# Two helices and a phenylalanine: designing a minibinder for a cupin protein

A phenylalanine sits in a loop near the C-terminus of a cupin domain-containing protein from Erysipelothrix, with a proline as its neighbor. Its ring lay at the center of the site covered by a helical minibinder of 63 residues. The structures and binding outcomes described here all came from computational prediction, and none was measured.

The target, which may be one domain of the full protein: MELKDYGKEPSIFQIADLARQNDRYRTTLWTGEHVQVTLMSIPSGGGDVGLEIHDNEDQILFIVEGTGYVEMGYEKDNLTIQQEAHEGAMVIVPVNTWHNIKNAGDTTMKLFSIYSPVKHPFNTQQETK

The starting binder: DILEERVAEYARRGDPASKRMLEAMQMLLNGASMSAIMEIQIEMSEENQKIFQEFYDEYERQQ

Predicted complex (target, then binder):
């Protein structure tokens, strides 16, 4: 399946297969009026999503393949949640929550993510972090 | 400011595609939602969508 943004079309995705197929750091798969679905690939050897905070969005991430180390908290220098997350883990990041997911494995980590509201431009195709 | 320079660059162009890009850039700088900006982006070529993505990335870096 071609990896591009299919919003706002009613769609059915084999989302795990598409997340595995994705080789870009970020690909927006479906951008709608209220939600956005993205695919992410995080390289091994120190790759991460990046320590971030979102001041307007909730975000859900789902680990499709690989193992992450998740850090979350309300203060940048005090991330009270710190734990490994394996394939099948869902990471829920409310608005105004510092967070990162580091690739804790030796292969590329594959994820999909949902934002509400929309965060990234329509049809974002970002090769590297 | 590199964002202001990019806006000025597109403002000097007169072609329809550049005017649409300028509109999207100004919407972003004025705090419009990404879903609202999408209405313009859908009409852009893939090349111009990439250019806007780069503008957005710089905007986000400055936040």
């Amino acid at each position: 399946m071609e990896l591009k943004d299919y919003g706002k079309e009613p769609s059915i995705f084999q989302i795990a297969d598409l997340a595995r197929q994705n080789d870009r750091y970020r690909t927006t798969l479906w951008t709608g009026e209220h939600v956005q679905v993205t695919l992410m690939s995080i390289p091994s050897g120190g790759g991460d999503v990046g320590l971030e905070i979102h001041d307007n969005e909730d975000q859900i991430l789902f680990i499709v393949e690989g193992t992450g180390y998740v850090e979350m908290g309300y203060e940048k220098d005090n991330l009270t949640i710190q734990q490994e997350a394996h394939e099948g883990a869902m990471v829920i990041v409310p608005v105004n929550t510092w967070h990162n997911i580091k690739n804790a494995g030796d292969t590329t980590m594959k994820l999909f993510s949902i934002y509400s509201p929309v965060k990234h431009p329509f049809n974002t195709q970002q090769e590297t972090k | 400011d590199i964002l202001e320079e990019r806006v000025a660059e597109y403002a000097r162009r007169g072609d329809p595609a550049s005017k649409r890009m300028l509109e999207a850039m100004q919407m972003l700088l004025n705090g419009a939602s990404m879903s609202a900006i999408m209405e313009i982006q859908i009409e852009m070529s893939e090349e111009n969508q990439k250019i806007f993505q780069e503008f957005y990335d710089e905007y986000e870096r400055q936040q």

That phenylalanine is the target's Phe122, in a loop segment running from Pro117 to Gln126. In the starting model, the binder's Met38, Gln41 and Ile42 on helix 3 and Gln49 on helix 4 gathered around it, while Met34, Phe52 and Tyr56 met the target's Pro121. Helix 3 also reached a second patch of the target, made of Gly7, Lys8, Thr31 and Glu33.

Each variant was built on the best design so far, the incumbent, and compared with it. Substitutions always refer to the binder.

## The flanks of the Phe122 loop

Ile42Arg + Lys50Arg + Asp57Glu came out ahead of the starting design in the prediction and became the incumbent. On helix 3, Ile42 had touched only the target's Phe122. Arginine kept that contact, lay along Lys8 despite their shared positive charge, and hydrogen bonded to the backbone of Gly7, while the binder's Met38 lost touch with Lys8. On helix 4, Arg50 settled against the target's Gln125, which lysine had only grazed, and Glu57 reached Gln126, where the shorter aspartate had found no steady partner. Extra reach plausibly helped, but this comparison could not divide the credit among the three.

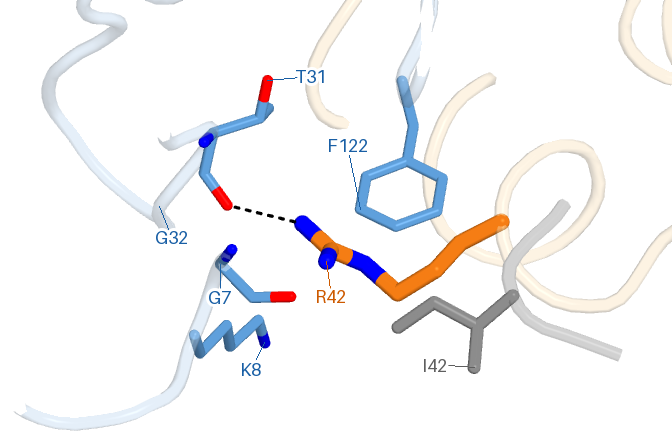
Ile42Arg near the target's Gly7, Lys8 and Phe122, with the old side chain in gray, the new one in orange and target residues in blue. These views use one predicted model apiece and draw its polar contacts as dashes; the text goes by what most predictions agree on, which may be fewer bonds.

Arg42Lys gave a poorer predicted binder, so arginine stayed. Lysine still touched the target's Phe122 but lost the hydrogen bond to Gly7 and the contact with Lys8. New contacts from the binder's Ser35 and Met38 did not make up the difference. Since both side chains are positive, the result suggested that arginine's value lay in its longer reach and its flat guanidinium group, rich in hydrogen bond donors.

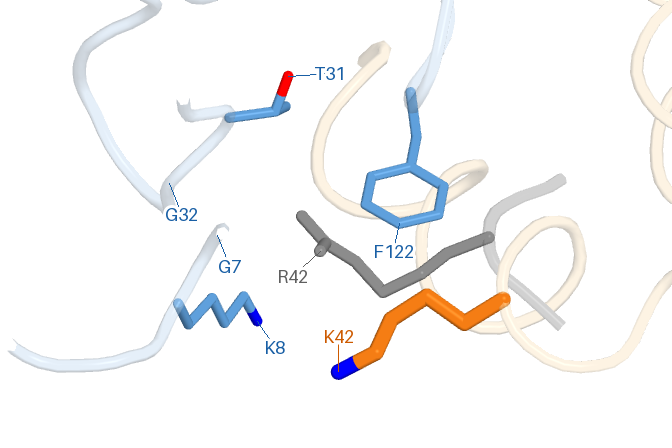
Arg42Lys beside the target's Gly7, Lys8 and Phe122.

## Helix 2, away from the target

Leu22Ala was superior by the score and was carried forward. Neither leucine nor alanine made steady contact with the target, so the contacts offer no explanation. Alanine suits helices well, and an effect on the binder's own fold is possible, though that is only a guess.

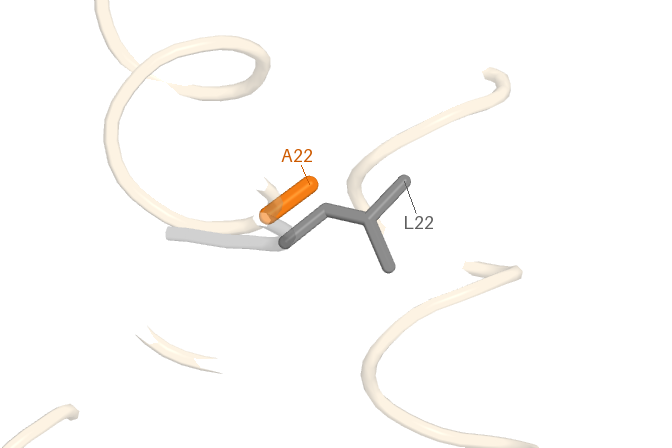
Leu22Ala, with no target residue close enough to be drawn.

## Around Pro121 and Gly32

With Met34Phe, the design came out behind in the prediction, and methionine was retained. From helix 3, both side chains covered the same stretch of the target: Val118, Lys119, His120 and Pro121. The ring found no new partner, and the binder's Met38 lost its contact with the target's Thr31. A flexible methionine may follow this loop more easily than a rigid ring can.

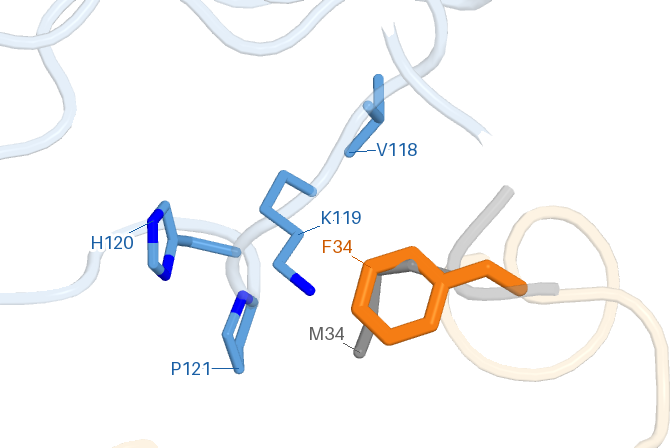
Met34Phe against the target's Val118, Lys119, His120 and Pro121.

Met38Gln made a better predicted binder and took over as the incumbent. One turn further along helix 3, methionine had rested against the target's Thr31 and Phe122. Glutamine gave up that packing and hydrogen bonded to the backbone of Gly32. The two side chains are similar in length, but an amide can pair with the exposed backbone of a loop. One reading is that this rather polar corner was an indifferent home for a long hydrophobic group.

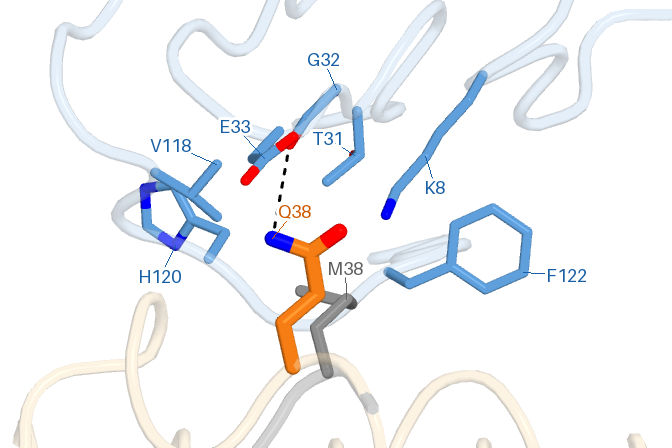
Met38Gln among the target's Thr31, Gly32, Glu33 and Phe122.

Tyr56Trp was far inferior by the score and was dropped. On helix 4, tyrosine had lain against the target's His120 and Pro121 while hydrogen bonding to the backbone of Lys119. Tryptophan touched the same residues, but it has no hydroxyl and the bond vanished. The binder's Met34, Gln53 and Glu57 also lost packing against His120, Gln125 and Gln126, respectively, although Ser35 gained a backbone hydrogen bond with the target's Glu33. The larger ring probably disturbed the fit along the whole loop.

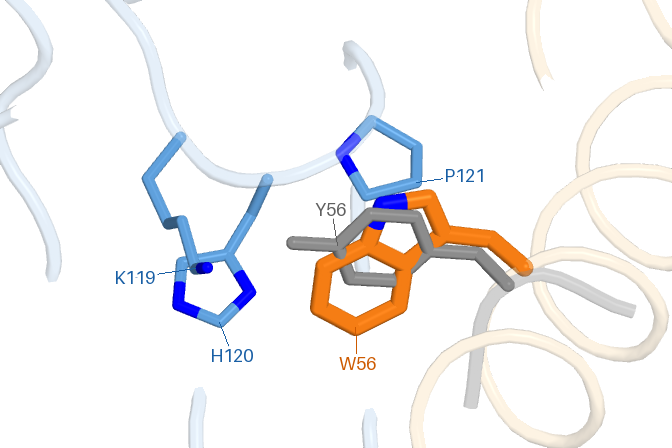
Tyr56Trp next to the target's Lys119, His120 and Pro121.

Gln38Ala came out about level in the prediction, which left glutamine in place. Alanine could not bond to the target's Gly32 and only brushed Thr31 and Phe122. The binder's Ser35 picked up contacts with Glu33 and Val118, while Met34 and Tyr56 drew away from His120, and Arg42 no longer sat close to the charge of Lys8. The Gly32 bond thus looked dispensable. The earlier gain may have owed as much to removing methionine as to adding an amide.

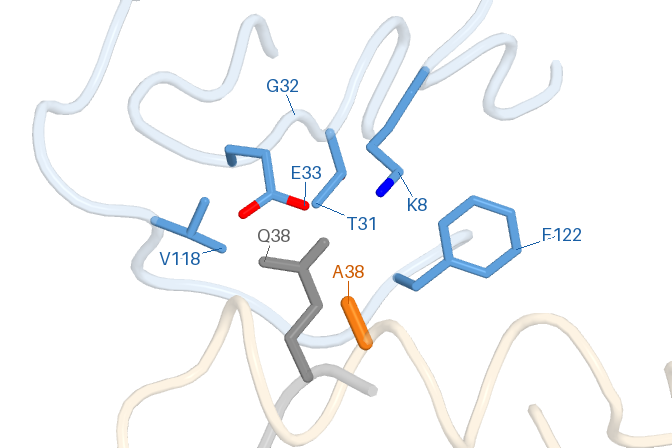
Gln38Ala near the target's Thr31, Gly32 and Phe122.

## The backbone from Phe122 to Gln125

Gln38Leu + Gln41Met + Gln53Tyr fell far behind in the prediction and was discarded. The variant could not be placed reliably on the target, so its new contacts are unknown. In the incumbent, these glutamines had hydrogen bonded to the target's backbone, Gln38 at Gly32, Gln41 at Phe122 and Gln53 at Gln125. Leucine and methionine side chains cannot offer an amide's bonds, and tyrosine has a very different shape. Losing those bonds together is a plausible cause, but no single substitution can be blamed.

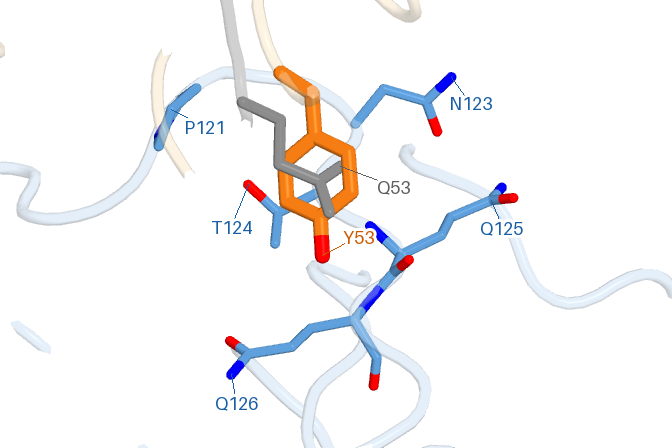
Gln53Tyr by the target's Asn123, Thr124 and Gln125.

Arg50Thr was a poorer predicted binder, and the incumbent stood. In the incumbent's model, Arg50 reached from helix 4 to hydrogen bond with the backbone of the target's Asn123 as well as lying against Gln125. Threonine made no steady contact, and the binder's Gln53 also lost its packing against Gln125. The short side chain apparently could not span the gap.

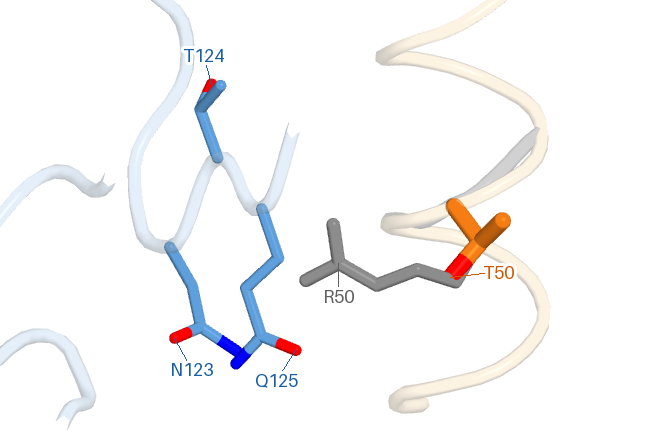
Arg50Thr opposite the target's Asn123, Thr124 and Gln125.

Gln49Trp + Arg50His + Tyr56Ser proved far inferior by the score and was not kept. No trustworthy binding arrangement emerged. Before the change, Gln49 had touched the target's Phe122 and hydrogen bonded to Asn123, Arg50 had held the Asn123 backbone, and Tyr56 had gripped the stretch from Lys119 to Pro121. The variant added bulk at the first position, shortened the second and removed the ring from the third. Any of these could have unseated helix 4.

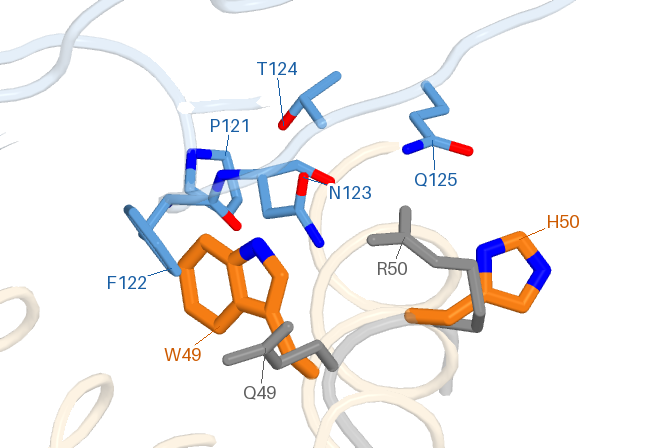
Gln49Trp and Arg50His near the target's Phe122, Asn123 and Gln125, with the variant laid onto the earlier design's pose.

## The binder's N-terminus

Asp1Ser was neither a better nor a poorer predicted binder to any clear degree, and aspartate remained. Neither residue had a steady partner on the target, consistent with the negative charge at this end of the chain mattering little.

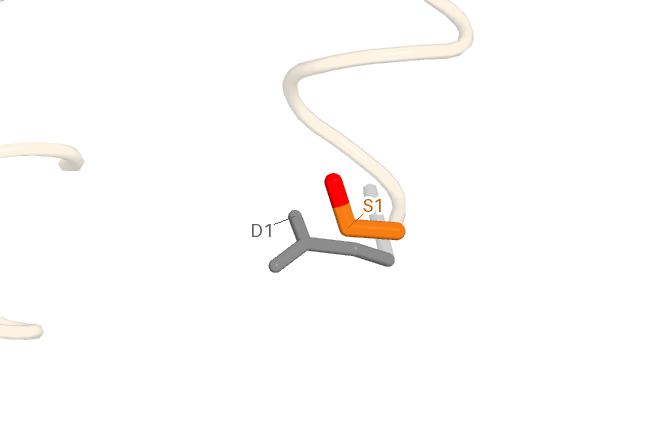
Asp1Ser, with no target residue within drawing range.

## Along the loop, from the Lys8 patch to Gln125

Arg42His came out far behind in the prediction and was rejected. In the incumbent, Arg42 hydrogen bonded to the backbone of the target's Thr31 as well as Gly7, while lying against Lys8 and Phe122. Histidine kept only the Phe122 contact, and the salt bridge from the binder's Glu39 to Lys8 disappeared. Although histidine can donate hydrogen bonds, its compact ring seemed unable to reach these backbone groups.

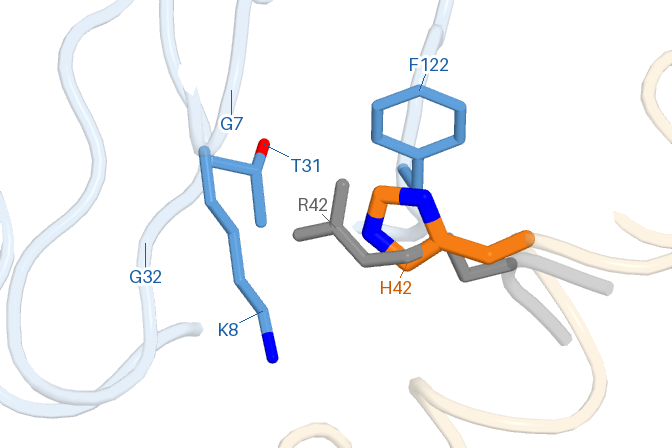
Arg42His among the target's Gly7, Lys8, Thr31 and Phe122.

Arg50Ile was inferior by the score, so arginine stayed here too. Like threonine, isoleucine lost the contacts with the target's Asn123 and Gln125, and the binder's Gln53 again lost its packing against Gln125. A polar and a hydrophobic replacement behaving alike pointed to lost reach as the common problem. Both also branch close to the backbone, which tends to suit a helix less well.

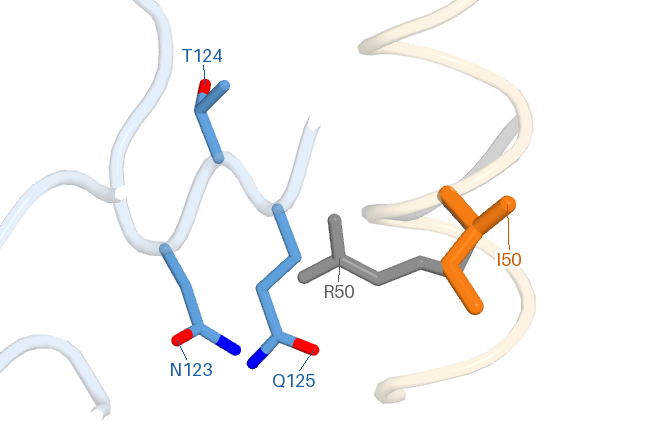
Arg50Ile facing the target's Asn123, Thr124 and Gln125.

Met34Lys + Gln49Leu + Tyr56Trp yielded a much poorer predicted binder and was set aside. Its position on the target was too uncertain for contacts to be read. Lysine brought a charge to the position that had covered the target's Val118 through Pro121, and leucine removed the amide that had bonded to Asn123. Tyr56Trp had already been very costly alone, so this variant said little about the other two substitutions.

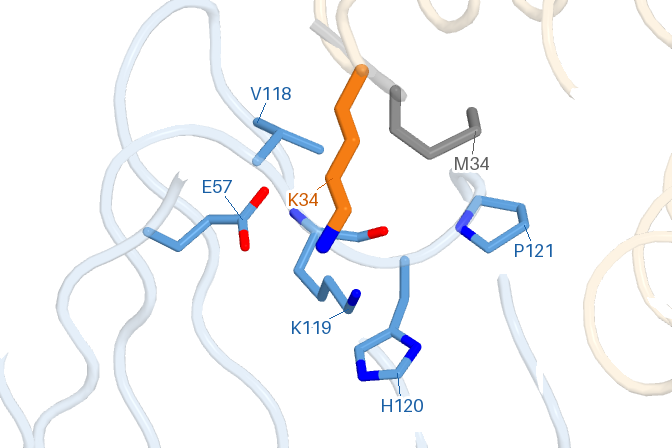
Met34Lys near the target's Glu57 and Val118 through Pro121, with the variant superimposed on the earlier design's pose.

Arg42Met came out behind in the prediction, leaving the incumbent unchanged. Methionine preserved the packing against the target's Lys8 and Phe122 but lacked the bonds to Gly7 and Thr31. The binder's Gln38 gained a hydrogen bond to Lys8, while Glu39 lost its salt bridge and Met34 lost touch with Val118. Imitating arginine's greasy stem without its polar tip was apparently not enough.

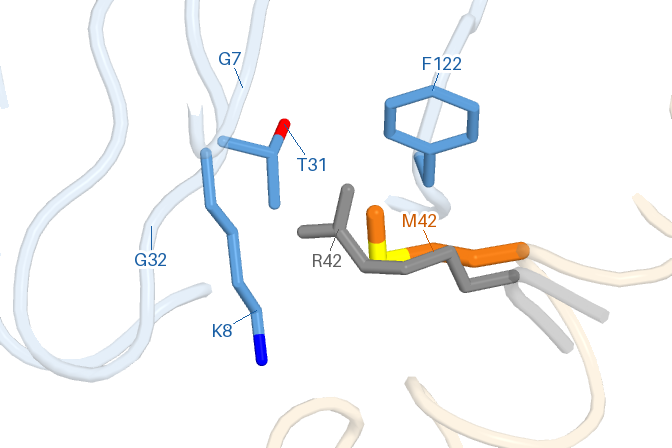
Arg42Met alongside the target's Gly7, Lys8, Thr31 and Phe122.

Arg42Ala, too, was a poorer predicted binder and was not adopted. Alanine touched only the target's Phe122, and the bridge between the binder's Glu39 and Lys8 was again absent. Every replacement for Arg42 had kept Phe122 and lost the backbone bonds, suggesting that those bonds set arginine apart. The contacts do not explain why histidine cost more than alanine.

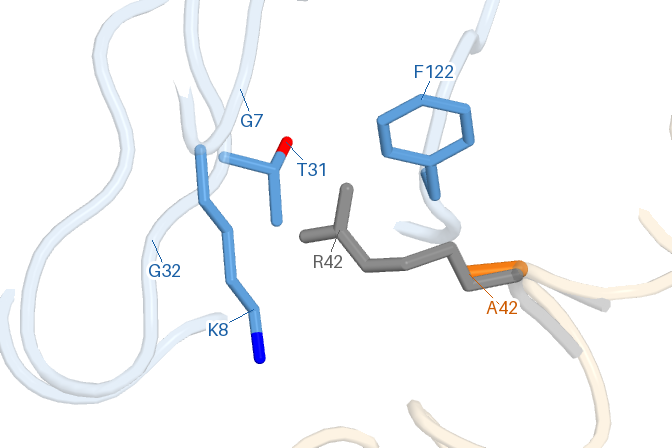
Arg42Ala near the target's Gly7, Lys8, Thr31 and Phe122.

## The rim at Asn56 and the contact at Asn123

Ser33Asn was inferior by the score, and serine was kept. In the loop leading into helix 3, serine had made only glancing contact with the target's Asn56, and asparagine made no steady contact. So small a change hardly explains the result. Serine often caps the start of a helix, and the local geometry may have mattered.

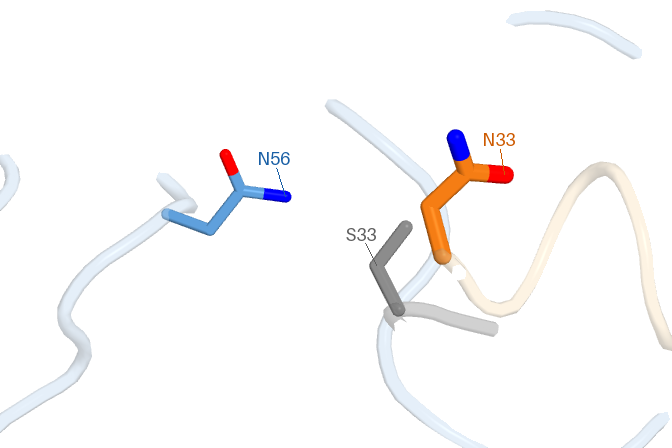
Ser33Asn close to the target's Asn56.

Arg6Ile + Ser33Pro + Gln49Asn landed far behind in the prediction and was not carried forward. Position 6, on helix 1, had no steady target contact before or after, and proline lost serine's faint touch on the target's Asn56. Asparagine, one carbon shorter than glutamine, only skimmed Phe122 and Asn123 and lost the hydrogen bond. The binder's Arg50 also let go of Asn123 and Gln125, and Gln53 lost its packing against Gln125. Shortening residue 49 may have loosened this end of the interface, but the other substitutions could have affected the fold.

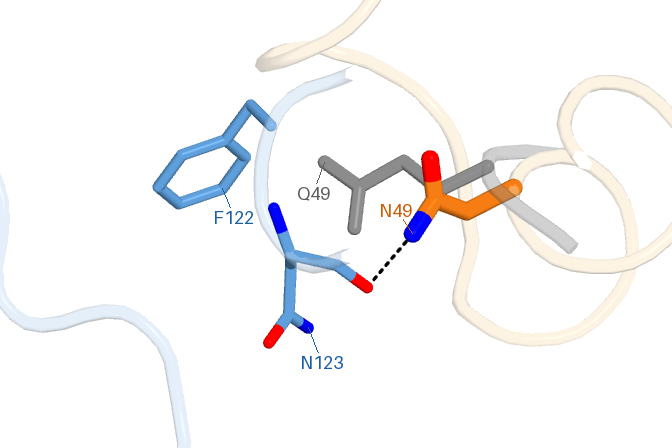
Gln49Asn beside the target's Phe122 and Asn123.

## The assembled interface

The best design overall carried Leu22Ala + Met38Gln + Ile42Arg + Lys50Arg + Asp57Glu. It was a far better predicted binder than the starting design, and its interface was modelled with confidence.

Its sequence: DILEERVAEYARRGDPASKRMAEAMQMLLNGASMSAIQEIQREMSEENQRIFQEFYEEYERQQ

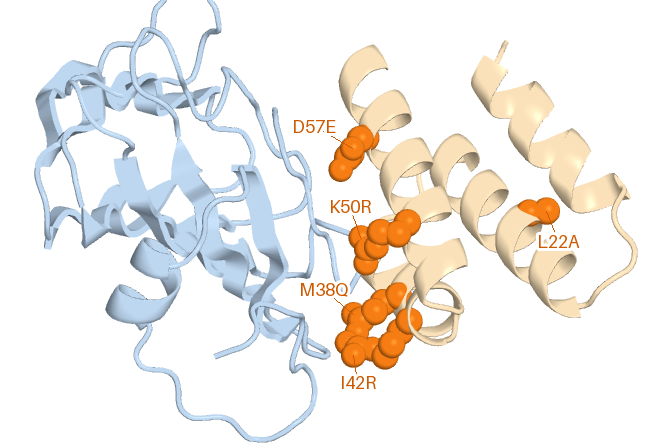
The whole final complex, with the target in pale blue, the binder in pale orange and side chains that differ from the start as orange spheres.

## What this target wants

The predictions favor a binder that covers the target's Pro121 and Phe122 and hydrogen bonds to the exposed backbone around them. Single substitutions gave the clearest support to arginine at binder position 42, reaching Gly7 and Thr31, arginine at 50, reaching Asn123, and tyrosine at 56, bonding to Lys119. Flexible methionine was preferred to phenylalanine at 34, and serine to asparagine at 33. Position 38 accepted glutamine or alanine about equally, with glutamine favored over methionine. Away from the interface, alanine was favored at 22.

The binder's glutamines at 41, 49 and 53 lined the loop with hydrogen bonds and look worth keeping, although they were only changed in combinations. Phe52 against the target's Pro121, and Glu39 and Glu60 paired with its Lys8 and Lys119, were never varied, and Glu57 was never tested alone.

The predictions argue against larger rings at 34 and 56, short branched residues at 50, and replacing several polar contacts at once. Above all, they disfavor side chains that keep the packing around the loop but give up the backbone hydrogen bonds made from positions 42 and 56.